# Editing a nanobody against curlin subunit CsgB

The target was CsgB from Photobacterium, a subunit of the bacterial amyloid fibers called curli.

Target sequence: MKSYQKLIIPLFLSGISFNVLSGDLAYNELSKLSELQLDYDNISSVKQNGAYNSTATVVQENKYGGLGNTAKVKQSGSRNDAYIAQKGSGNKAYIDQNGDDNYAAVLEDGFDNTGVILQYGSNNKAAIIQKGSKNRGEIAQYGNDNKALIVQKSNVRYFKSDINQTGGQTHVIINGMNKSITVR

Starting nanobody: QVQLVESGGGLAQAGGSLRLSCAASGRTFSIFEMAWFRQPPGKEREFVAAGIFKLGLTYYADSVKGRFTISRDNAKNTVYLQMNSLKPEDTAVYYCAADDTYGGGDPEEYDYWGQGTQVTVSS

Modelled complex:
Amino acid sequence: MKSYQKLIIPLFLSGISFNVLSGDLAYNELSKLSELQLDYDNISSVKQNGAYNSTATVVQENKYGGLGNTAKVKQSGSRNDAYIAQKGSGNKAYIDQNGDDNYAAVLEDGFDNTGVILQYGSNNKAAIIQKGSKNRGEIAQYGNDNKALIVQKSNVRYFKSDINQTGGQTHVIINGMNKSITVR
Amino acid sequence: QVQLVESGGGLAQAGGSLRLSCAASGRTFSIFEMAWFRQPPGKEREFVAAGIFKLGLTYYADSVKGRFTISRDNAKNTVYLQMNSLKPEDTAVYYCAADDTYGGGDPEEYDYWGQGTQVTVSS
């Protein structure tokens, strides 16, 4: 017996920093799901590897009969909590938690929004909230005790926002809201 | 459906303290943010405080910062507003609000509202 699973080897540019490689890995994981050529239905994948007492919840509603939504969760380590909620069409979300006691949420309502949360460490908390079309949010948390929030809500424009944290940091990006707030 | 019920209002003297409670019931698993608003006599409803407790984030109106504290009982679906160093200007009907996403202190962004509790601060 010599049945191999097909190994997909993407072209990979060497010499790029590890931060770029982290983003490349998220792109690769989302691209693998799109190669299933399931244009009409929602696609979700949850992979837990040594994920003790971890939870992943994916809620998807394909609104208006367009392209399906794509969600992927990857969890390694203990007591991680991942939540993806997608309402609409063509939205993409990826959560990768590697460590302990992390919380991540991607909430998408609209069309062609993309949210990516990468957590490497412990007690990191992040959320991306997208309402509209073609918004892109990315949160990368390295180390411990980081907090991040990206909010992209508008009926008339789209946003691209990235947060990168190295430990004990709190960052909030609010786009498309017309009120100023002070976050503690 | 989410139901919100406020309690703990009443009469206080200036410089005193009160603690408001907001009990949430129903489909509370989707709540992302909880907030307090108030409506002073003859004025429009205004933001007081909010919490995104899954992220450990809280924020306050400038007029109450340092005097009021929002918190949540993790074992219950109950949010509190501890009001210290009360002033007559704090007299209002206080409302609890909740949203499945981010409200940002804009009352039009919150889907769930309680019926309110009266707080009166005398000189």

The site lay mostly on strands, where hydrophobic side chains sat among lysines. The nanobody, numbered sequentially, met it through its three binding loops, CDR1 to CDR3. All structures and binding outcomes were computed, and none was measured. Each candidate was made from, and compared with, the baseline: the best design so far.

## Leucine 55 to methionine, aspartate 106 to serine

The nanobody's Leu55 (CDR2) lay against target Tyr103, Lys125, Ala126, Ala127 and Leu149, and its Asp106 (CDR3) against target Lys179. Predicted binding was essentially unchanged, so the baseline stayed. Methionine, also hydrophobic, kept most of leucine's partners, while serine made no lasting contact.

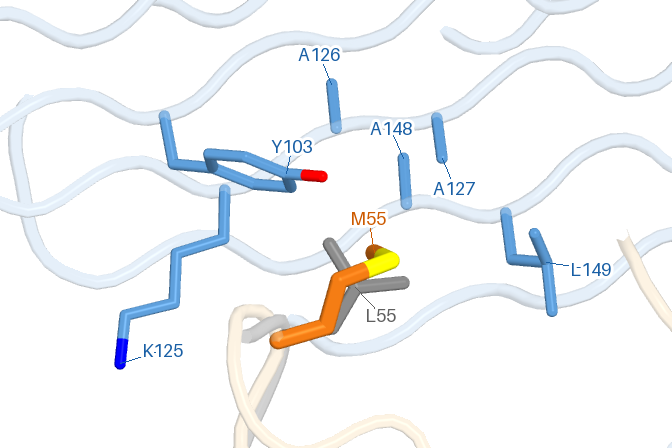
Leucine 55 to methionine near target Tyr103 and Leu149, with the old side chain gray, the new orange and target residues blue. Here and below, any dashes link polar atoms that lie close in one sampled model; some don't hold up in repeat predictions, and the text doesn't count them.

## Isoleucine 52 to phenylalanine

Ile52 in CDR2 only grazed target Leu149. Predicted affinity decreased, and the edit was dropped. The ring reached Leu149, but the nanobody's Tyr102 lost that partner and its Thr101 left target Ile129, suggesting a cost to CDR3 in this baseline.

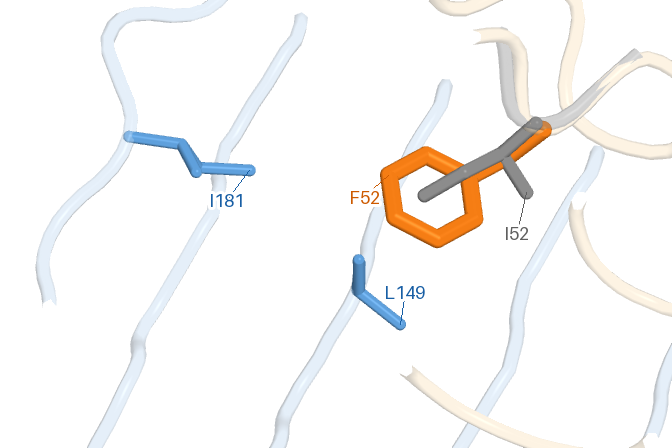
Isoleucine 52 to phenylalanine beside target Leu149 and Ile181.

## Glycine 103 to serine, glycine 104 to threonine

These CDR3 glycines brushed target Met177 and Ile181, respectively. The pair was computed to be strongly unfavorable and was discarded. Threonine met target Lys153 and Met177, but packing on target Ile129 and Leu149 was lost, perhaps because the loop shifted.

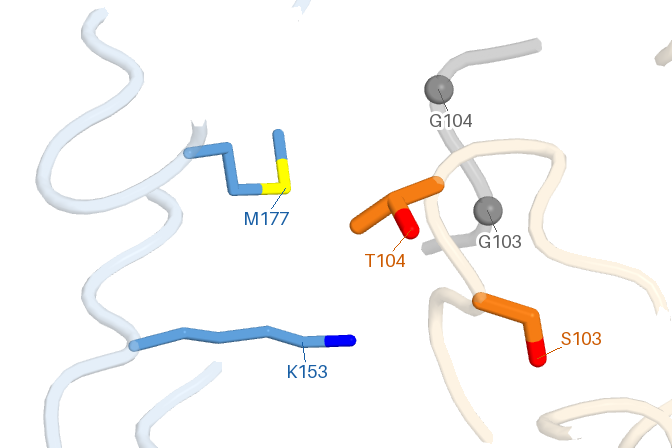
Serine 103 and threonine 104 replacing glycines near target Lys153 and Met177.

## Lysine 54 to threonine, leucine 55 to proline

In CDR2, Lys54 rested on target Tyr103, and Leu55 covered the patch around target Ala127. Predicted binding was greatly reduced, and neither edit was kept. No reliable bound structure emerged. Proline may have distorted the loop, though threonine could share the blame.

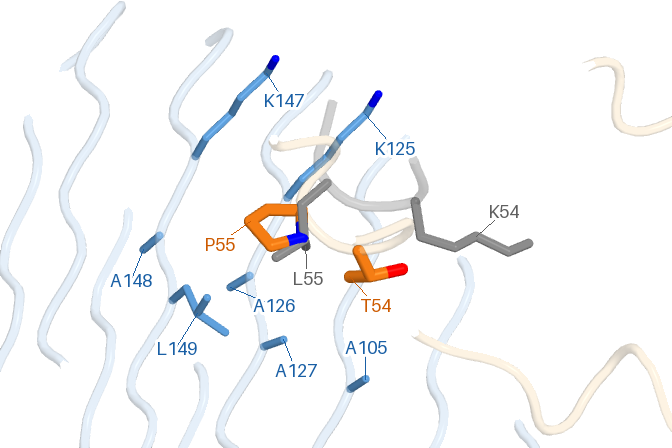
Threonine 54 and proline 55 replacing lysine and leucine near target Ala127 and Leu149.

## Serine 30 to glycine, lysine 54 to arginine, glycine 104 to leucine

Ser30 in CDR1 had no stable partner, Lys54 touched target Tyr103, and Gly104 skimmed target Ile181. Predicted affinity increased, and all three edits entered the baseline. Leucine packed against target Val151, Ile174, Met177 and Lys179, with a backbone hydrogen bond to the last. Arginine added a salt bridge to target Asp81, and glycine grazed target Tyr83. Covering hydrophobic surface plausibly helped, but no edit was tested alone.

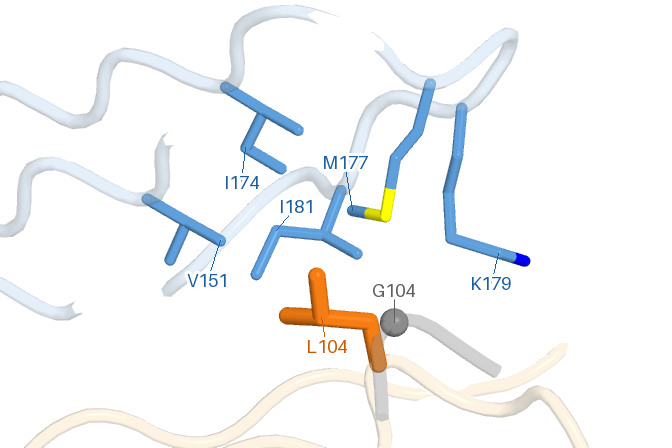
Glycine 104 to leucine among target Val151, Ile174, Met177, Lys179 and Ile181.

## Isoleucine 52 to phenylalanine, leucine 55 to isoleucine

Ile52 still barely reached target Leu149, while Leu55 spanned the patch from target Tyr103 to Leu149. The pair was computed to be favorable and was carried forward. Phenylalanine packed on Leu149, isoleucine kept leucine's partners, and the nanobody's Phe32 gained target Tyr103 and Ala105, although the Asp81 salt bridge disappeared. Since phenylalanine alone had been unfavorable earlier, its effect probably depended on surrounding residues.

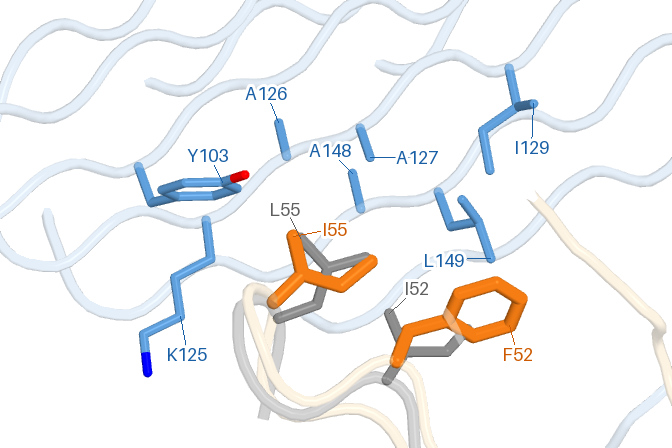
Phenylalanine 52 and isoleucine 55 replacing isoleucine and leucine near target Tyr103, Ala127 and Leu149.

## Arginine 54 to tyrosine, glycine 56 to glutamate, leucine 57 to isoleucine

Along CDR2, Arg54 touched target Tyr103, Gly56 made a backbone hydrogen bond to target Lys147, and Leu57 contacted target Lys147, Leu149 and Val183. Predicted affinity decreased sharply, and the baseline stood. Tyrosine hydrogen-bonded to target Asp81, and glutamate formed salt bridges with target Lys125 and Lys147. However, isoleucine kept only Leu149, and the nanobody's Phe32 lost target Tyr103, Ala105 and Leu107. Lost packing may have outweighed the polar gains.

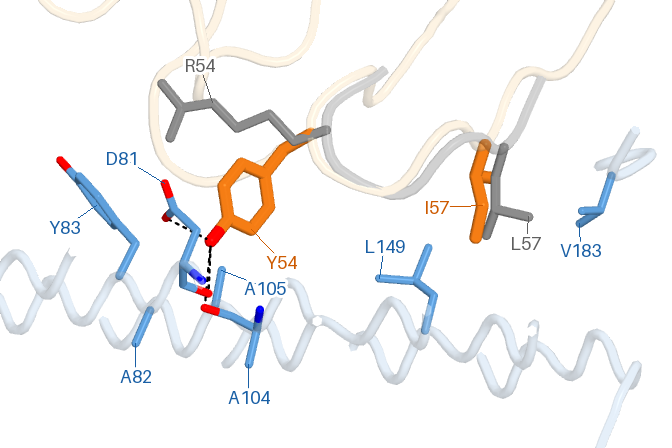
Tyrosine 54 and isoleucine 57 replacing arginine and leucine near target Asp81, Leu149 and Val183.

## Phenylalanine 32 to leucine, arginine 54 to proline, leucine 104 to serine

Phe32 in CDR1 covered target Tyr103, Ala105, Leu107, Ala127 and Ile129. Arg54 shared Tyr103, and Leu104 occupied the patch around target Met177. The set was computed to be highly unfavorable and was rejected. Its bound position was uncertain, possibly because all three loops lost bulk at once.

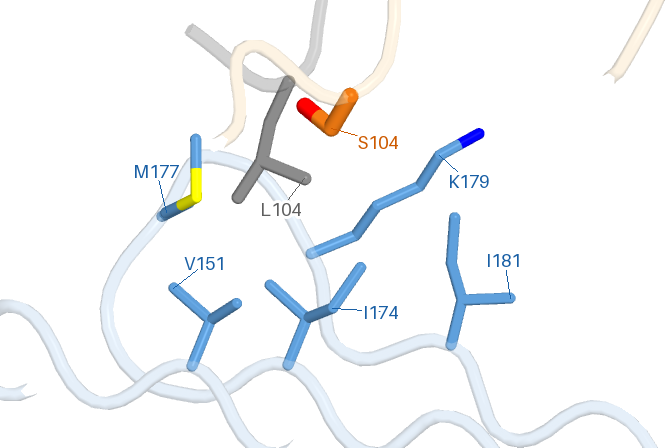
Leucine 104 to serine near target Ile174, Met177 and Ile181.

## Glycine 30 to serine, phenylalanine 52 to isoleucine, arginine 54 to valine

Gly30 grazed target Tyr83, Phe52 pressed on target Leu149, and Arg54 on target Tyr103. Predicted binding was much reduced, leaving the baseline in place. Valine still touched Tyr103 and serine brushed it, but isoleucine scarcely reached Leu149. The nanobody's Phe32 again lost Tyr103, Ala105 and Leu107, a likely contributor.

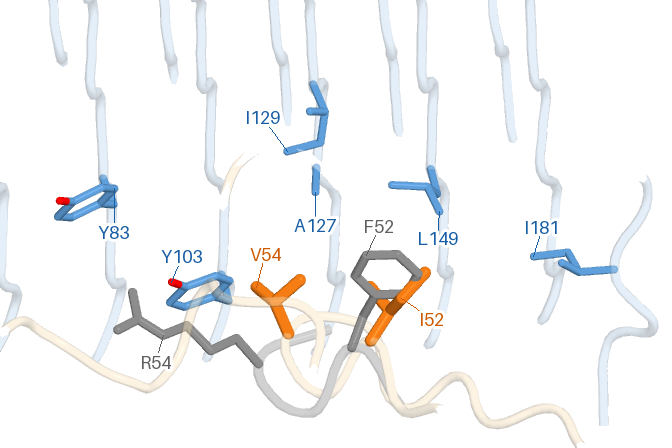
Isoleucine 52 and valine 54 replacing phenylalanine and arginine near target Tyr103 and Leu149.

## Arginine 54 to methionine, isoleucine 55 to alanine, glycine 56 to glutamate

These CDR2 residues contacted target Tyr103, the Ala127 patch and Lys147, respectively. Predicted affinity decreased steeply, and the edits were abandoned. No dependable arrangement was found. Alanine may have left the patch underfilled, but the edits' effects could not be separated.

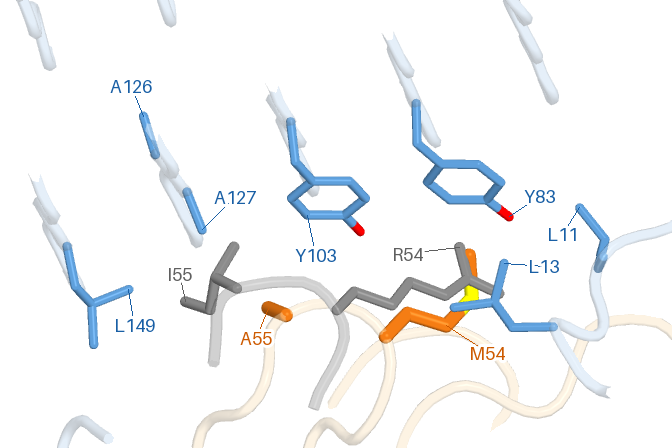
Methionine 54 and alanine 55 replacing arginine and isoleucine near target Tyr103, Ala127 and Leu149.

## Isoleucine 55 to tryptophan, leucine 104 to tyrosine

Ile55 sat on the target's Ala127 patch and Leu104 on its Met177 patch. This candidate was computed to be very unfavorable and was set aside. The complex could not be placed confidently; one or both rings may have been too bulky.

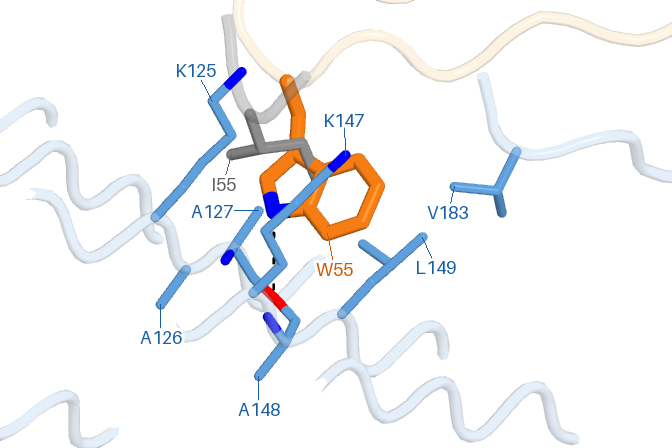
Isoleucine 55 to tryptophan near target Ala127, Lys147 and Leu149.

## Phenylalanine 32 to leucine

Phe32 bridged the target strands carrying Tyr103 and Ile129. Predicted binding was greatly reduced, so phenylalanine stayed. Leucine held only target Leu107 and Ile129, and the nanobody's Thr101 lost target Ile129 and Lys131. The broad ring apparently covered surface that leucine could not.

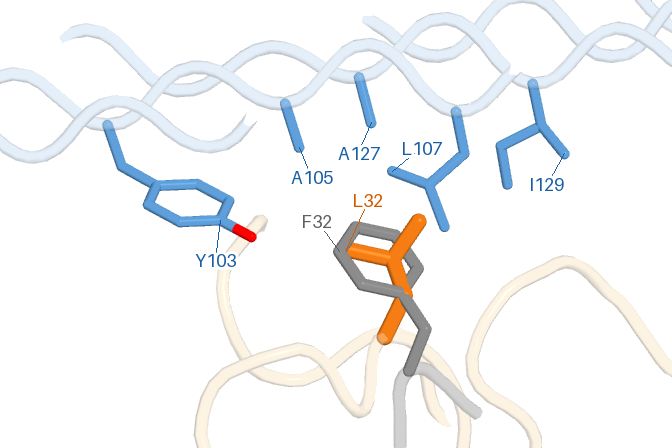
Phenylalanine 32 to leucine over target Tyr103, Ala105, Leu107, Ala127 and Ile129.

## Aspartate 111 to lysine

Asp111 in CDR3 had no persistent target contact. Predicted binding was improved, and this candidate became the baseline. Lysine found no steady partner either, so the contacts did not explain the result.

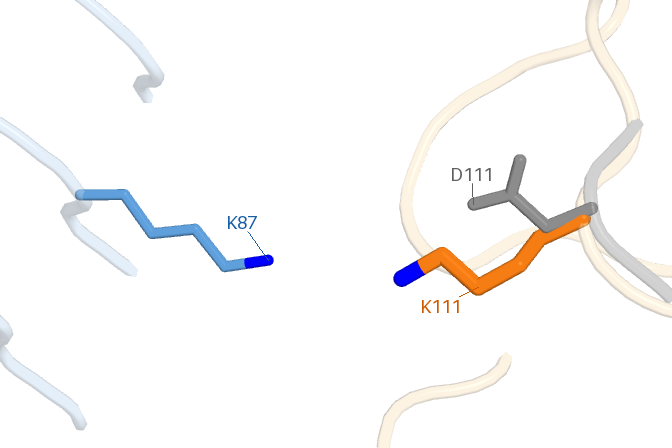
Aspartate 111 to lysine, shown with target Lys87.

## Tyrosine 102 to arginine

Tyr102 in CDR3 lay against target Ile129, Lys131, Val151 and Met177. Predicted affinity decreased markedly, and tyrosine was retained. Arginine kept the hydrophobic partners but brought positive charge close to target Lys131 and Lys153, probably causing repulsion.

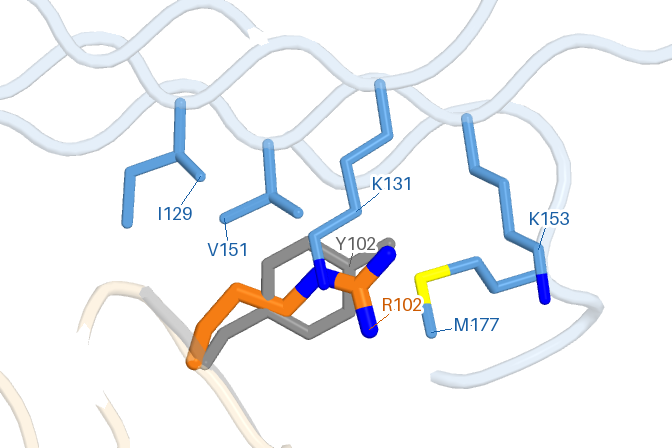
Tyrosine 102 to arginine near target Lys131, Val151 and Lys153.

## Phenylalanine 32 to leucine, tyrosine 59 to phenylalanine, tyrosine 102 to tryptophan

Phe32 covered the surface around target Leu107, Tyr59 (CDR2) touched target Ile181, and Tyr102 lay between target Ile129 and Met177. The combination was computed to be strongly unfavorable and was not adopted. Phenylalanine 59 added target Leu149 and Val183, but tryptophan lost target Lys131 and leucine held only Leu107. That leucine edit, already costly alone, could have accounted for the decline.

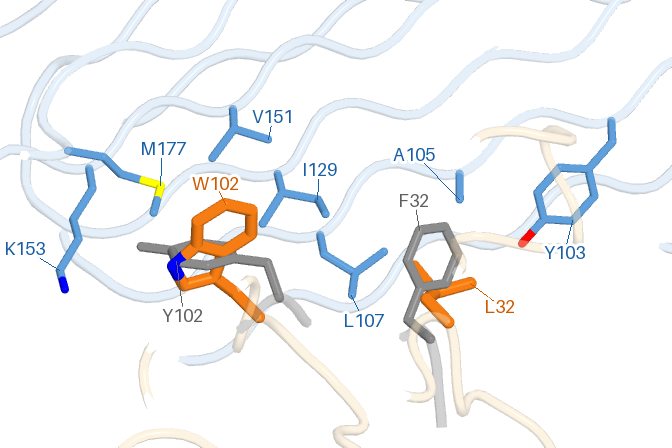
Leucine 32 and tryptophan 102 replacing phenylalanine and tyrosine near target Leu107, Ile129 and Met177.

## The resulting design

The best design carried Gly30, Phe52, Arg54, Ile55, Leu104 and Lys111. Its interface was modelled confidently, and its predicted binding was greatly improved over the start.

Final sequence: QVQLVESGGGLAQAGGSLRLSCAASGRTFGIFEMAWFRQPPGKEREFVAAGFFRIGLTYYADSVKGRFTISRDNAKNTVYLQMNSLKPEDTAVYYCAADDTYGLGDPEEYKYWGQGTQVTVSS

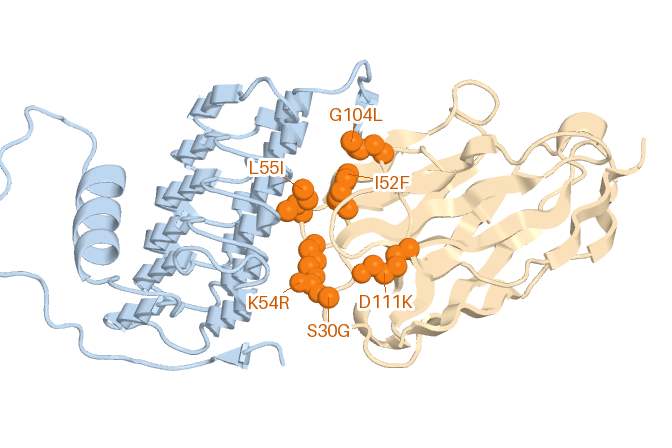
The final complex, with the target pale blue, the nanobody pale orange and changed side chains as orange spheres.

## What the predictions favored

The predictions favored well-fitted hydrophobic packing. The clearest evidence supported nanobody Phe32 across the target surface from Tyr103 to Ile129, and uncharged Tyr102 beside target Lys131. Combined edits pointed to medium aliphatic side chains at nanobody position 55, over target Ala127, and position 104, near target Met177. Phe52 on target Leu149 and Arg54 on target Tyr103 were favored in context, and Lys111 for unexplained reasons.

The nanobody also retained backbone hydrogen bonds from Gly56 to target Lys147 and Thr58 to target Arg184, plus a salt bridge from Glu109 to target Lys153.

The predictions argued against leucine at nanobody position 32 and positive charge at 102. Less conclusively, they disfavored proline in CDR2, small or aromatic replacements at 55 and 104, and polar contacts gained at the expense of packing.